Designing an antibody Fv against 4a-hydroxytetrahydrobiopterin dehydratase

The target is 4a-hydroxytetrahydrobiopterin dehydratase from an unclassified Ferrovum: MTQLLPLTDQDIAQALSQTLNNWSYVSQRLIRKWHTKNWLESMAVVNQISIIAEKEQHHPNLTIKYSEVIVELYTHDINAITRLDVILADAIEKDIQGIIN

The starting Fv, with VH and VL each numbered sequentially: VH: DVQLQESGPSLVKPSQTLSLTCSVTGDSSSFEYWSWIRKFPGNRLEYMGFVLKNGRTAYNPSLKSRISITRDTSKNQYYLDLNSVTTEDTATYYCANSLFDYWGQGTLVTVSA VL: DIVLTQSPATLSVTPGNSVSLSCRASQSVLPFFHWYQQKSHESPRLLIKYISERASGIPSRFSGSGSGTDFTLSINSVETEDFGMYFCQQTLSDPFTFGGGTKLEIK

The two are predicted to dock like this:
Amino acid sequence: MTQLLPLTDQDIAQALSQTLNNWSYVSQRLIRKWHTKNWLESMAVVNQISIIAEKEQHHPNLTIKYSEVIVELYTHDINAITRLDVILADAIEKDIQGIIN
Amino acid sequence: DVQLQESGPSLVKPSQTLSLTCSVTGDSSSFEYWSWIRKFPGNRLEYMGFVLKNGRTAYNPSLKSRISITRDTSKNQYYLDLNSVTTEDTATYYCANSLFDYWGQGTLVTVSA
Amino acid sequence: DIVLTQSPATLSVTPGNSVSLSCRASQSVLPFFHWYQQKSHESPRLLIKYISERASGIPSRFSGSGSGTDFTLSINSVETEDFGMYFCQQTLSDPFTFGGGTKLEIK
């Protein structure tokens, strides 16, 4: 059960440097922000993230703004970053990159 | 400097419980979890499972009905129990830290009638 | 389980020559991929962590590279102390798994 194993700070730094280089690690959370043209594009991004999260059975905190979407990831059960967060972050990054230029 | 040392019996009879201790000396305050790994004859390595500082565990599904990993933080010791052993459990058993940069020396356990 | 397939099983080399060891994962394990050395009667020793980062005290003749599912350990100018077993490991998915090993031996 990899979701029970918190990532070390080194694990997180390596994920950020290699596959999650557009993400940040702040206050024990993985954070990603996308700038969007308008509310409709923000909603399109959020809807796509929701599909991915449901497929992975792991869900982010989402903040939707007129021209911005903010994604916050961590594993609630243990209040830490786990491999599930990295896996979901990578899936989101790859899929949303195809929607936003 | 940190050192890990496995201890326990070198011979166990089939159907018995294999019990090993990992004793940790030195400053291990940065370790997040402790793992047990075994090496079979023929050089195949198998990750068995781990225990976190808080006592939570995860086990290789192939062992989950037979394995227990526990700890005593006051003694800085970590324990492996493997139930109902067979000759196929003959292996060298290692404990290691969360970064796998510190390993014990290994202890050979033979399961034989 | 994620399967790690190491090749070749045995690699014979004359000291001073360079070698490359291969490990292929059944699915992506980035960045949680590591290499270990194990000499006879010794414990495994971490060589390379996170694909390409040398562990503390590891000589610069060891290097790691790879992408997605295909990983390589390179040893530039093999020394006599380098002979032994080499294992790859993934720590992305439960259970953590090791490759079957490559034996590096003197030619």

All structures and effects described here are computed predictions, and none has been verified by measurement.

VH Tyr33 rests against the target's Leu5, and VH Leu52 against its Pro6. What happens when Y33R and L52N are made together? Result: Predicted affinity decreases, and the model cannot place the Fv reliably. Polar side chains probably suit this nonpolar stretch poorly, though neither substitution can be blamed individually.

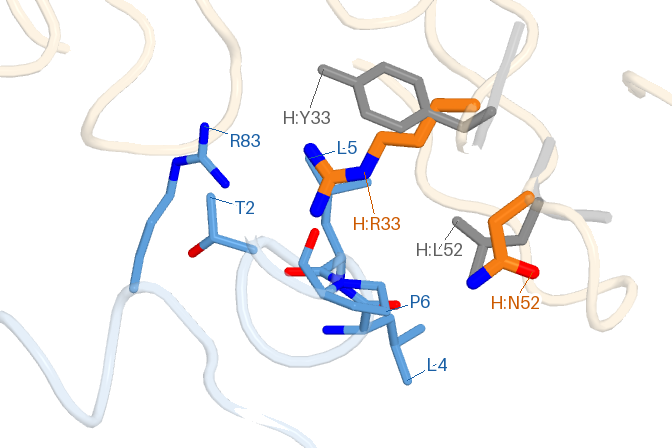
VH Y33R and L52N, overlaid on the parent's pose near target Leu5 and Pro6, with old side chains gray, new ones orange and target residues blue. Dashes in these pictures mark polar contacts in a single prediction; the discussion ignores those that don't recur across predictions.

VL Pro31 touches the target's Gln14, Ala15 and Gln18. What does P31F do? Result: It is predicted to be advantageous, and this design becomes the parent sequence. Phe31 keeps Gln14 and Ala15 and trades Gln18 for Val86. The ring likely fills a nonpolar space between helices, outweighing the loss of hydrogen bonds from VL Tyr50 and Glu53 to the target's Gln18 and Gln14.

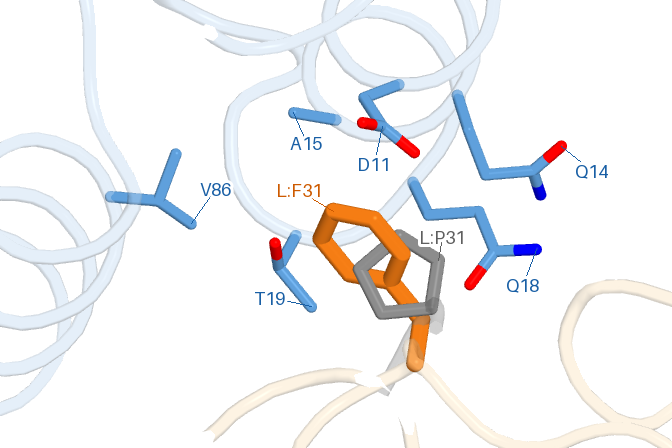
VL P31F beside target Gln14, Ala15, Gln18 and Val86.

VL Glu53 now only grazes the target's Gln14. How does reversing its charge with E53K affect the design? Result: Predicted affinity increases, so Lys53 joins the parent sequence. It too only brushes Gln14, which leaves the gain largely unexplained by its own contacts. A positive charge may better suit a helix carrying Asp9 and Asp11, and VL Tyr50 now lies more closely against that Asp11.

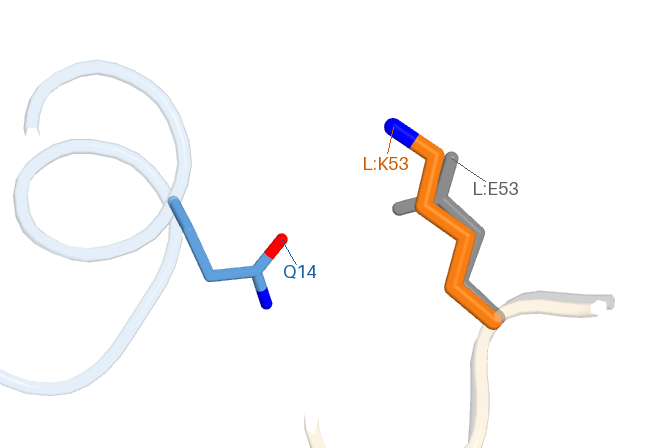
VL E53K next to target Gln14.

VL Leu92 sits against the target's Arg83 and Ile87. What comes of enlarging it with L92W? Result: This design is expected to be a weaker binder and is set aside. Trp92 retains both partners, and its backbone hydrogen-bonds to Arg83, but other contacts disappear, including that of VH Tyr33 with the target's Leu5. The bulky ring may shift the whole Fv.

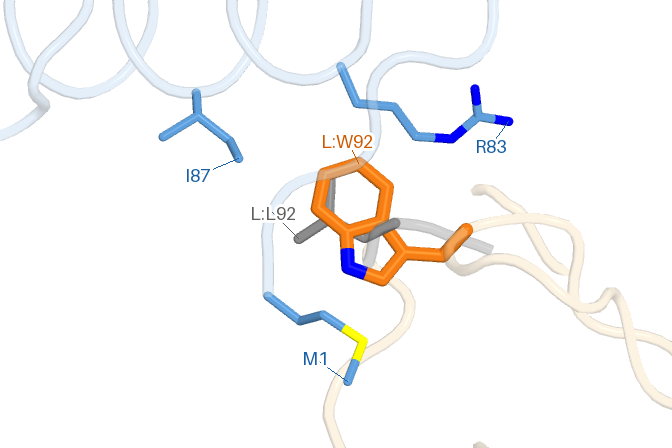
VL L92W with target Arg83 and Ile87.

Does VH Tyr33, which lies on the target's Leu5, respond to losing its hydroxyl through Y33F? Result: The substitution is predicted to be tolerated, with no clear gain, so Tyr33 stays. Phe33 makes the same contact, suggesting that the ring does the work.

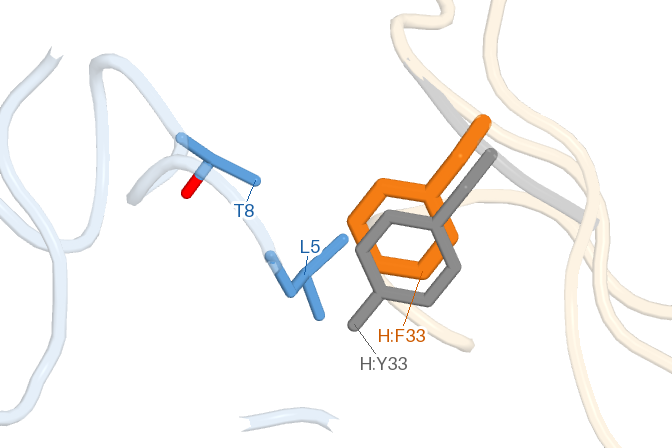
VH Y33F near target Leu5 and Thr8.

VL Tyr50 lies along the target's Gln10, Asp11 and Gln14, hydrogen-bonding to Gln10 and Asp11. How does Y50L fare? Result: It is computed to be unfavorable. Leu50 still reaches Gln10 and Gln14 but loses Asp11 and the hydrogen bonds, and a new salt bridge from VH Arg56 to the target's Asp77 does not compensate. This polar helix face seems to reward a side chain that can both pack and hydrogen-bond.

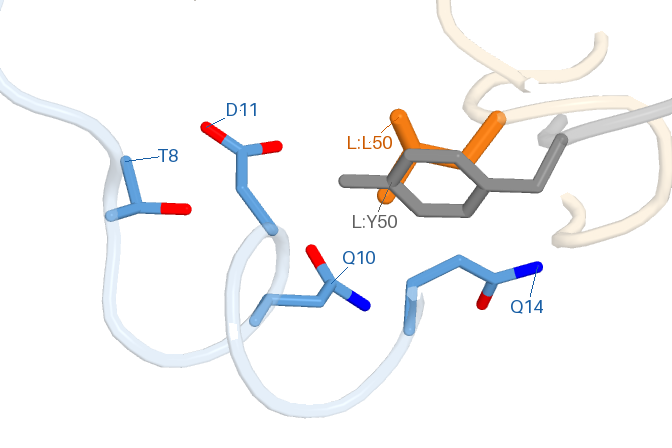
VL Y50L facing target Gln10, Asp11 and Gln14.

VH Glu32 touches the target's Thr8 and sits near its like-charged Asp9, while VL Phe31 meets Gln14, Ala15 and Val86. What follows from combining VH E32M with VL F31R? Result: Predicted affinity decreases sharply, and no dependable binding arrangement emerges. Putting a charge against Ala15 and Val86 is a plausible cause, but the methionine may also contribute.

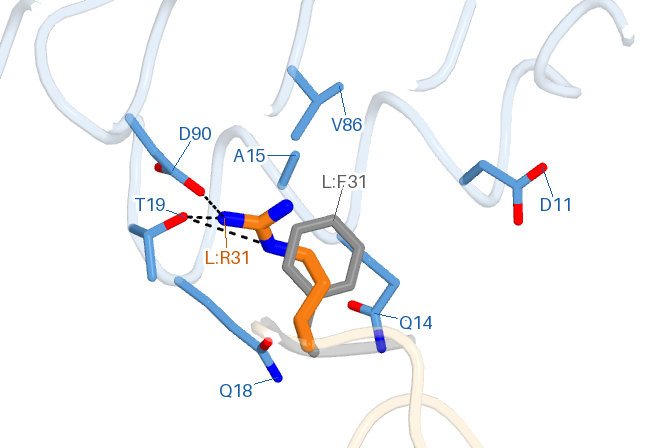
VL F31R among target Gln14, Ala15 and Val86.

What if VH Glu32, beside the target's Thr8 and Asp9, is changed alone, by E32R? Result: This is predicted to be severely damaging. Arg32 touches Pro6 and Thr8 and hydrogen-bonds to the Leu7 backbone, but forms no salt bridge with Asp9. Meanwhile VH Leu99 loses the target's Gln10, and VL Leu30 loses its Ile87. The longer side chain may unsettle the fit, so removing an apparent repulsion is no guarantee of progress.

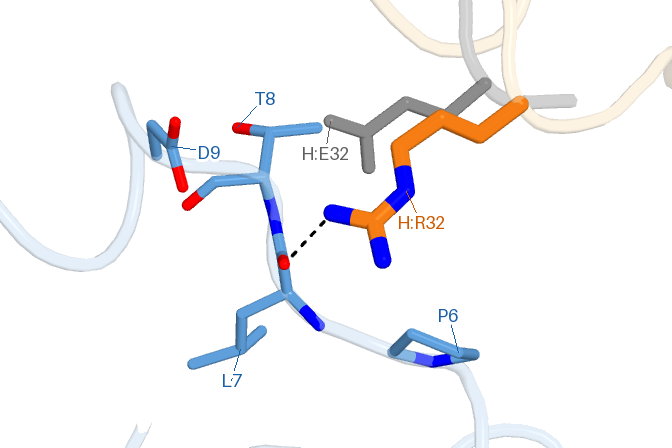
VH E32R alongside target Pro6, Leu7, Thr8 and Asp9.

VL Leu30 contacts the target's Ile87, and the backbone of VL Thr91 hydrogen-bonds to its Arg83. What is the joint effect of L30F and T91R? Result: Predicted affinity is essentially unchanged, and neither substitution is kept. Phe30 reaches Asp90 as well as Ile87, whereas Arg91 finds no lasting partner. A gain and a loss may cancel, or both may matter little.

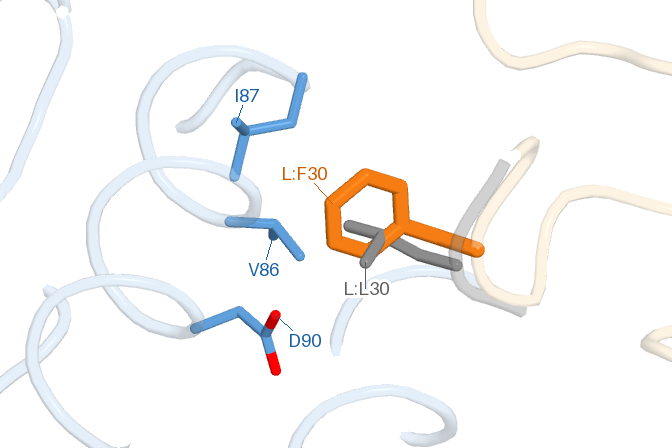
VL L30F near target Val86, Ile87 and Asp90.

How does a small polar residue, introduced by L92S, compare with VL Leu92 against the target's Arg83 and Ile87? Result: The substitution is expected to hurt. Ser92 loses Ile87 and scarcely reaches Arg83, so it is probably too short to cover this patch.

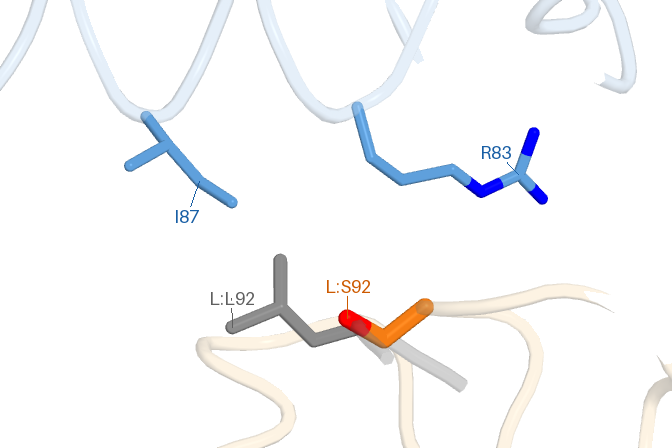
VL L92S beside target Arg83 and Ile87.

And what of L92H, which offers a polar ring to the same Arg83 and Ile87? Result: It is computed to be strongly unfavorable. VL His92 touches Ile87 and makes a backbone hydrogen bond to Arg83, but no longer packs against that arginine. VH contacts with the target's Thr8 and Gln10 also vanish. Leucine's shape and nonpolar surface both appear to matter.

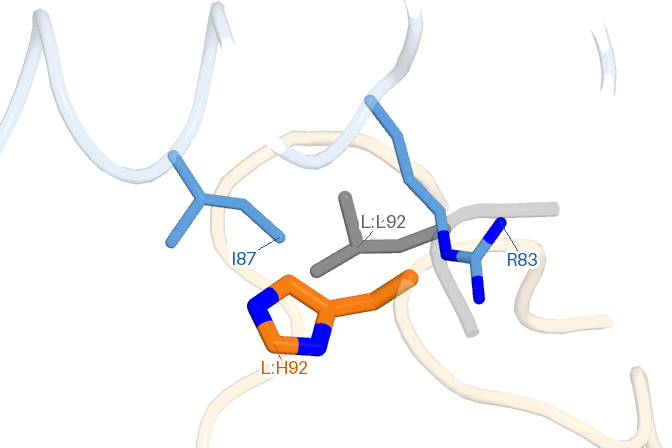
VL L92H with target Arg83 and Ile87.

VH Arg56 leans on the target's Ile78. What happens when R56G removes the side chain? Result: The design is expected to bind about as well as the parent sequence, which is retained. Gly56 makes no persistent contact, implying that the Ile78 contact is worth little.

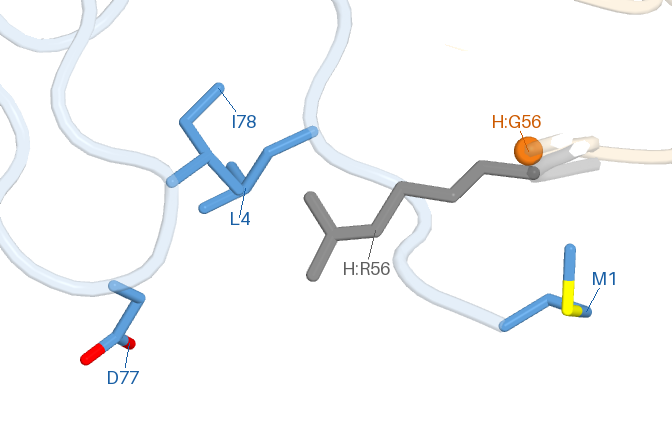
VH R56G near target Asp77 and Ile78.

VL Ser93 has no stable partner, and VL Pro95 only skims the target's Met1. How do S93G and P95N act together? Result: The design is expected to be a stronger binder, and both substitutions enter the parent sequence. Asn95 settles against Met1, the backbones of Gly93 and VL Asp94 hydrogen-bond to the target's Thr2, and VL Phe96 also reaches Thr2. Extra flexibility may let CDR-L3 fit along the target's N-terminus, though the credit cannot be divided between the two.

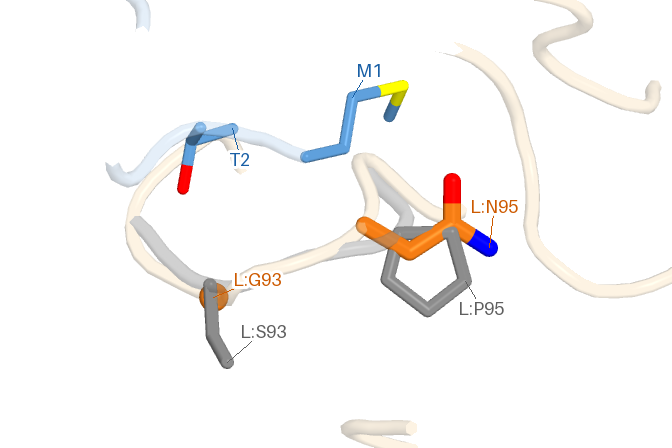
VL S93G and P95N next to target Met1 and Thr2.

In this altered loop, VL Leu92 still meets the target's Arg83 and Ile87. What does L92H do here? Result: Predicted affinity again decreases steeply, and this time the Fv's placement is uncertain. The neighboring changes do not appear to relieve the need for leucine.

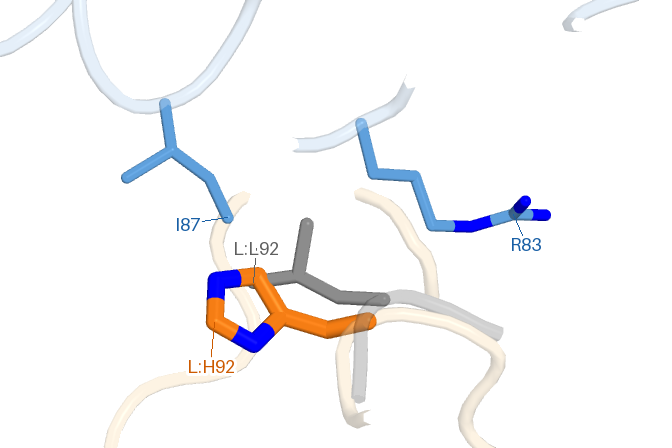
VL L92H in the altered loop, with target Arg83 and Ile87.

VH Arg56 now hydrogen-bonds to the backbone of the target's Leu4, besides touching Ile78. What is the effect of R56Q? Result: It is predicted to be tolerated but brings no benefit, so Arg56 remains. Gln56 holds neither contact, which again suggests that this position contributes little.

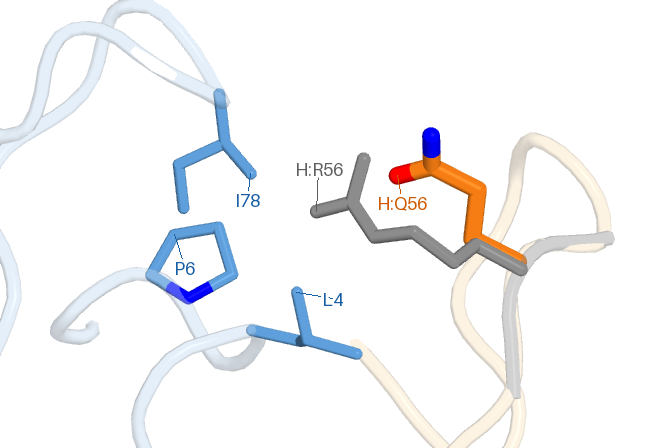
VH R56Q near target Leu4, Pro6 and Ile78.

The best design carries VL P31F, E53K, S93G and P95N, has a confidently modelled interface, and is expected to bind much more strongly than the starting Fv: VH: DVQLQESGPSLVKPSQTLSLTCSVTGDSSSFEYWSWIRKFPGNRLEYMGFVLKNGRTAYNPSLKSRISITRDTSKNQYYLDLNSVTTEDTATYYCANSLFDYWGQGTLVTVSA VL: DIVLTQSPATLSVTPGNSVSLSCRASQSVLFFFHWYQQKSHESPRLLIKYISKRASGIPSRFSGSGSGTDFTLSINSVETEDFGMYFCQQTLGDNFTFGGGTKLEIK

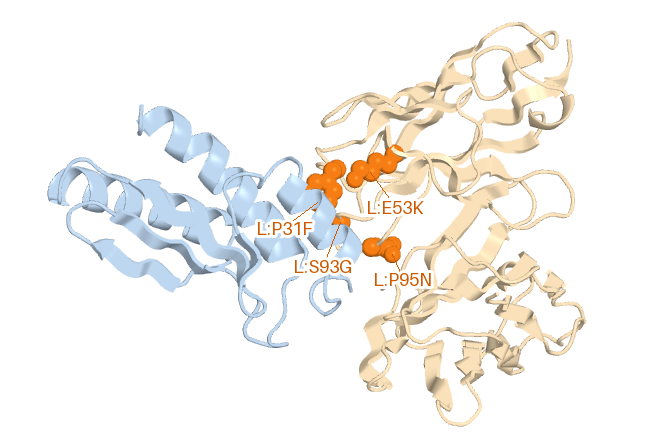
The final complex, with the target pale blue, the Fv pale orange and the substituted side chains as orange spheres.

On the target's helices, the predictions favor an aromatic ring at VL 31 against Ala15 and Val86, and leucine at VL 92 against Arg83 and Ile87. The more polar face formed by Gln10, Asp11 and Gln14 prefers a hydrogen-bonding tyrosine at VL 50, with lysine rather than glutamate at VL 53.

Along the target's N-terminal stretch, they favor VL Gly93 and Asn95 together for backbone hydrogen bonds to Thr2, and nonpolar cover for Leu5 and Pro6 from an aromatic VH 33 and VH Leu52. VH 56 appears permissive. The substitutions to avoid are arginine at VH 32, leucine at VL 50, and tryptophan, serine or especially histidine at VL 92, along with the pairs VH Y33R with L52N and VH E32M with VL F31R.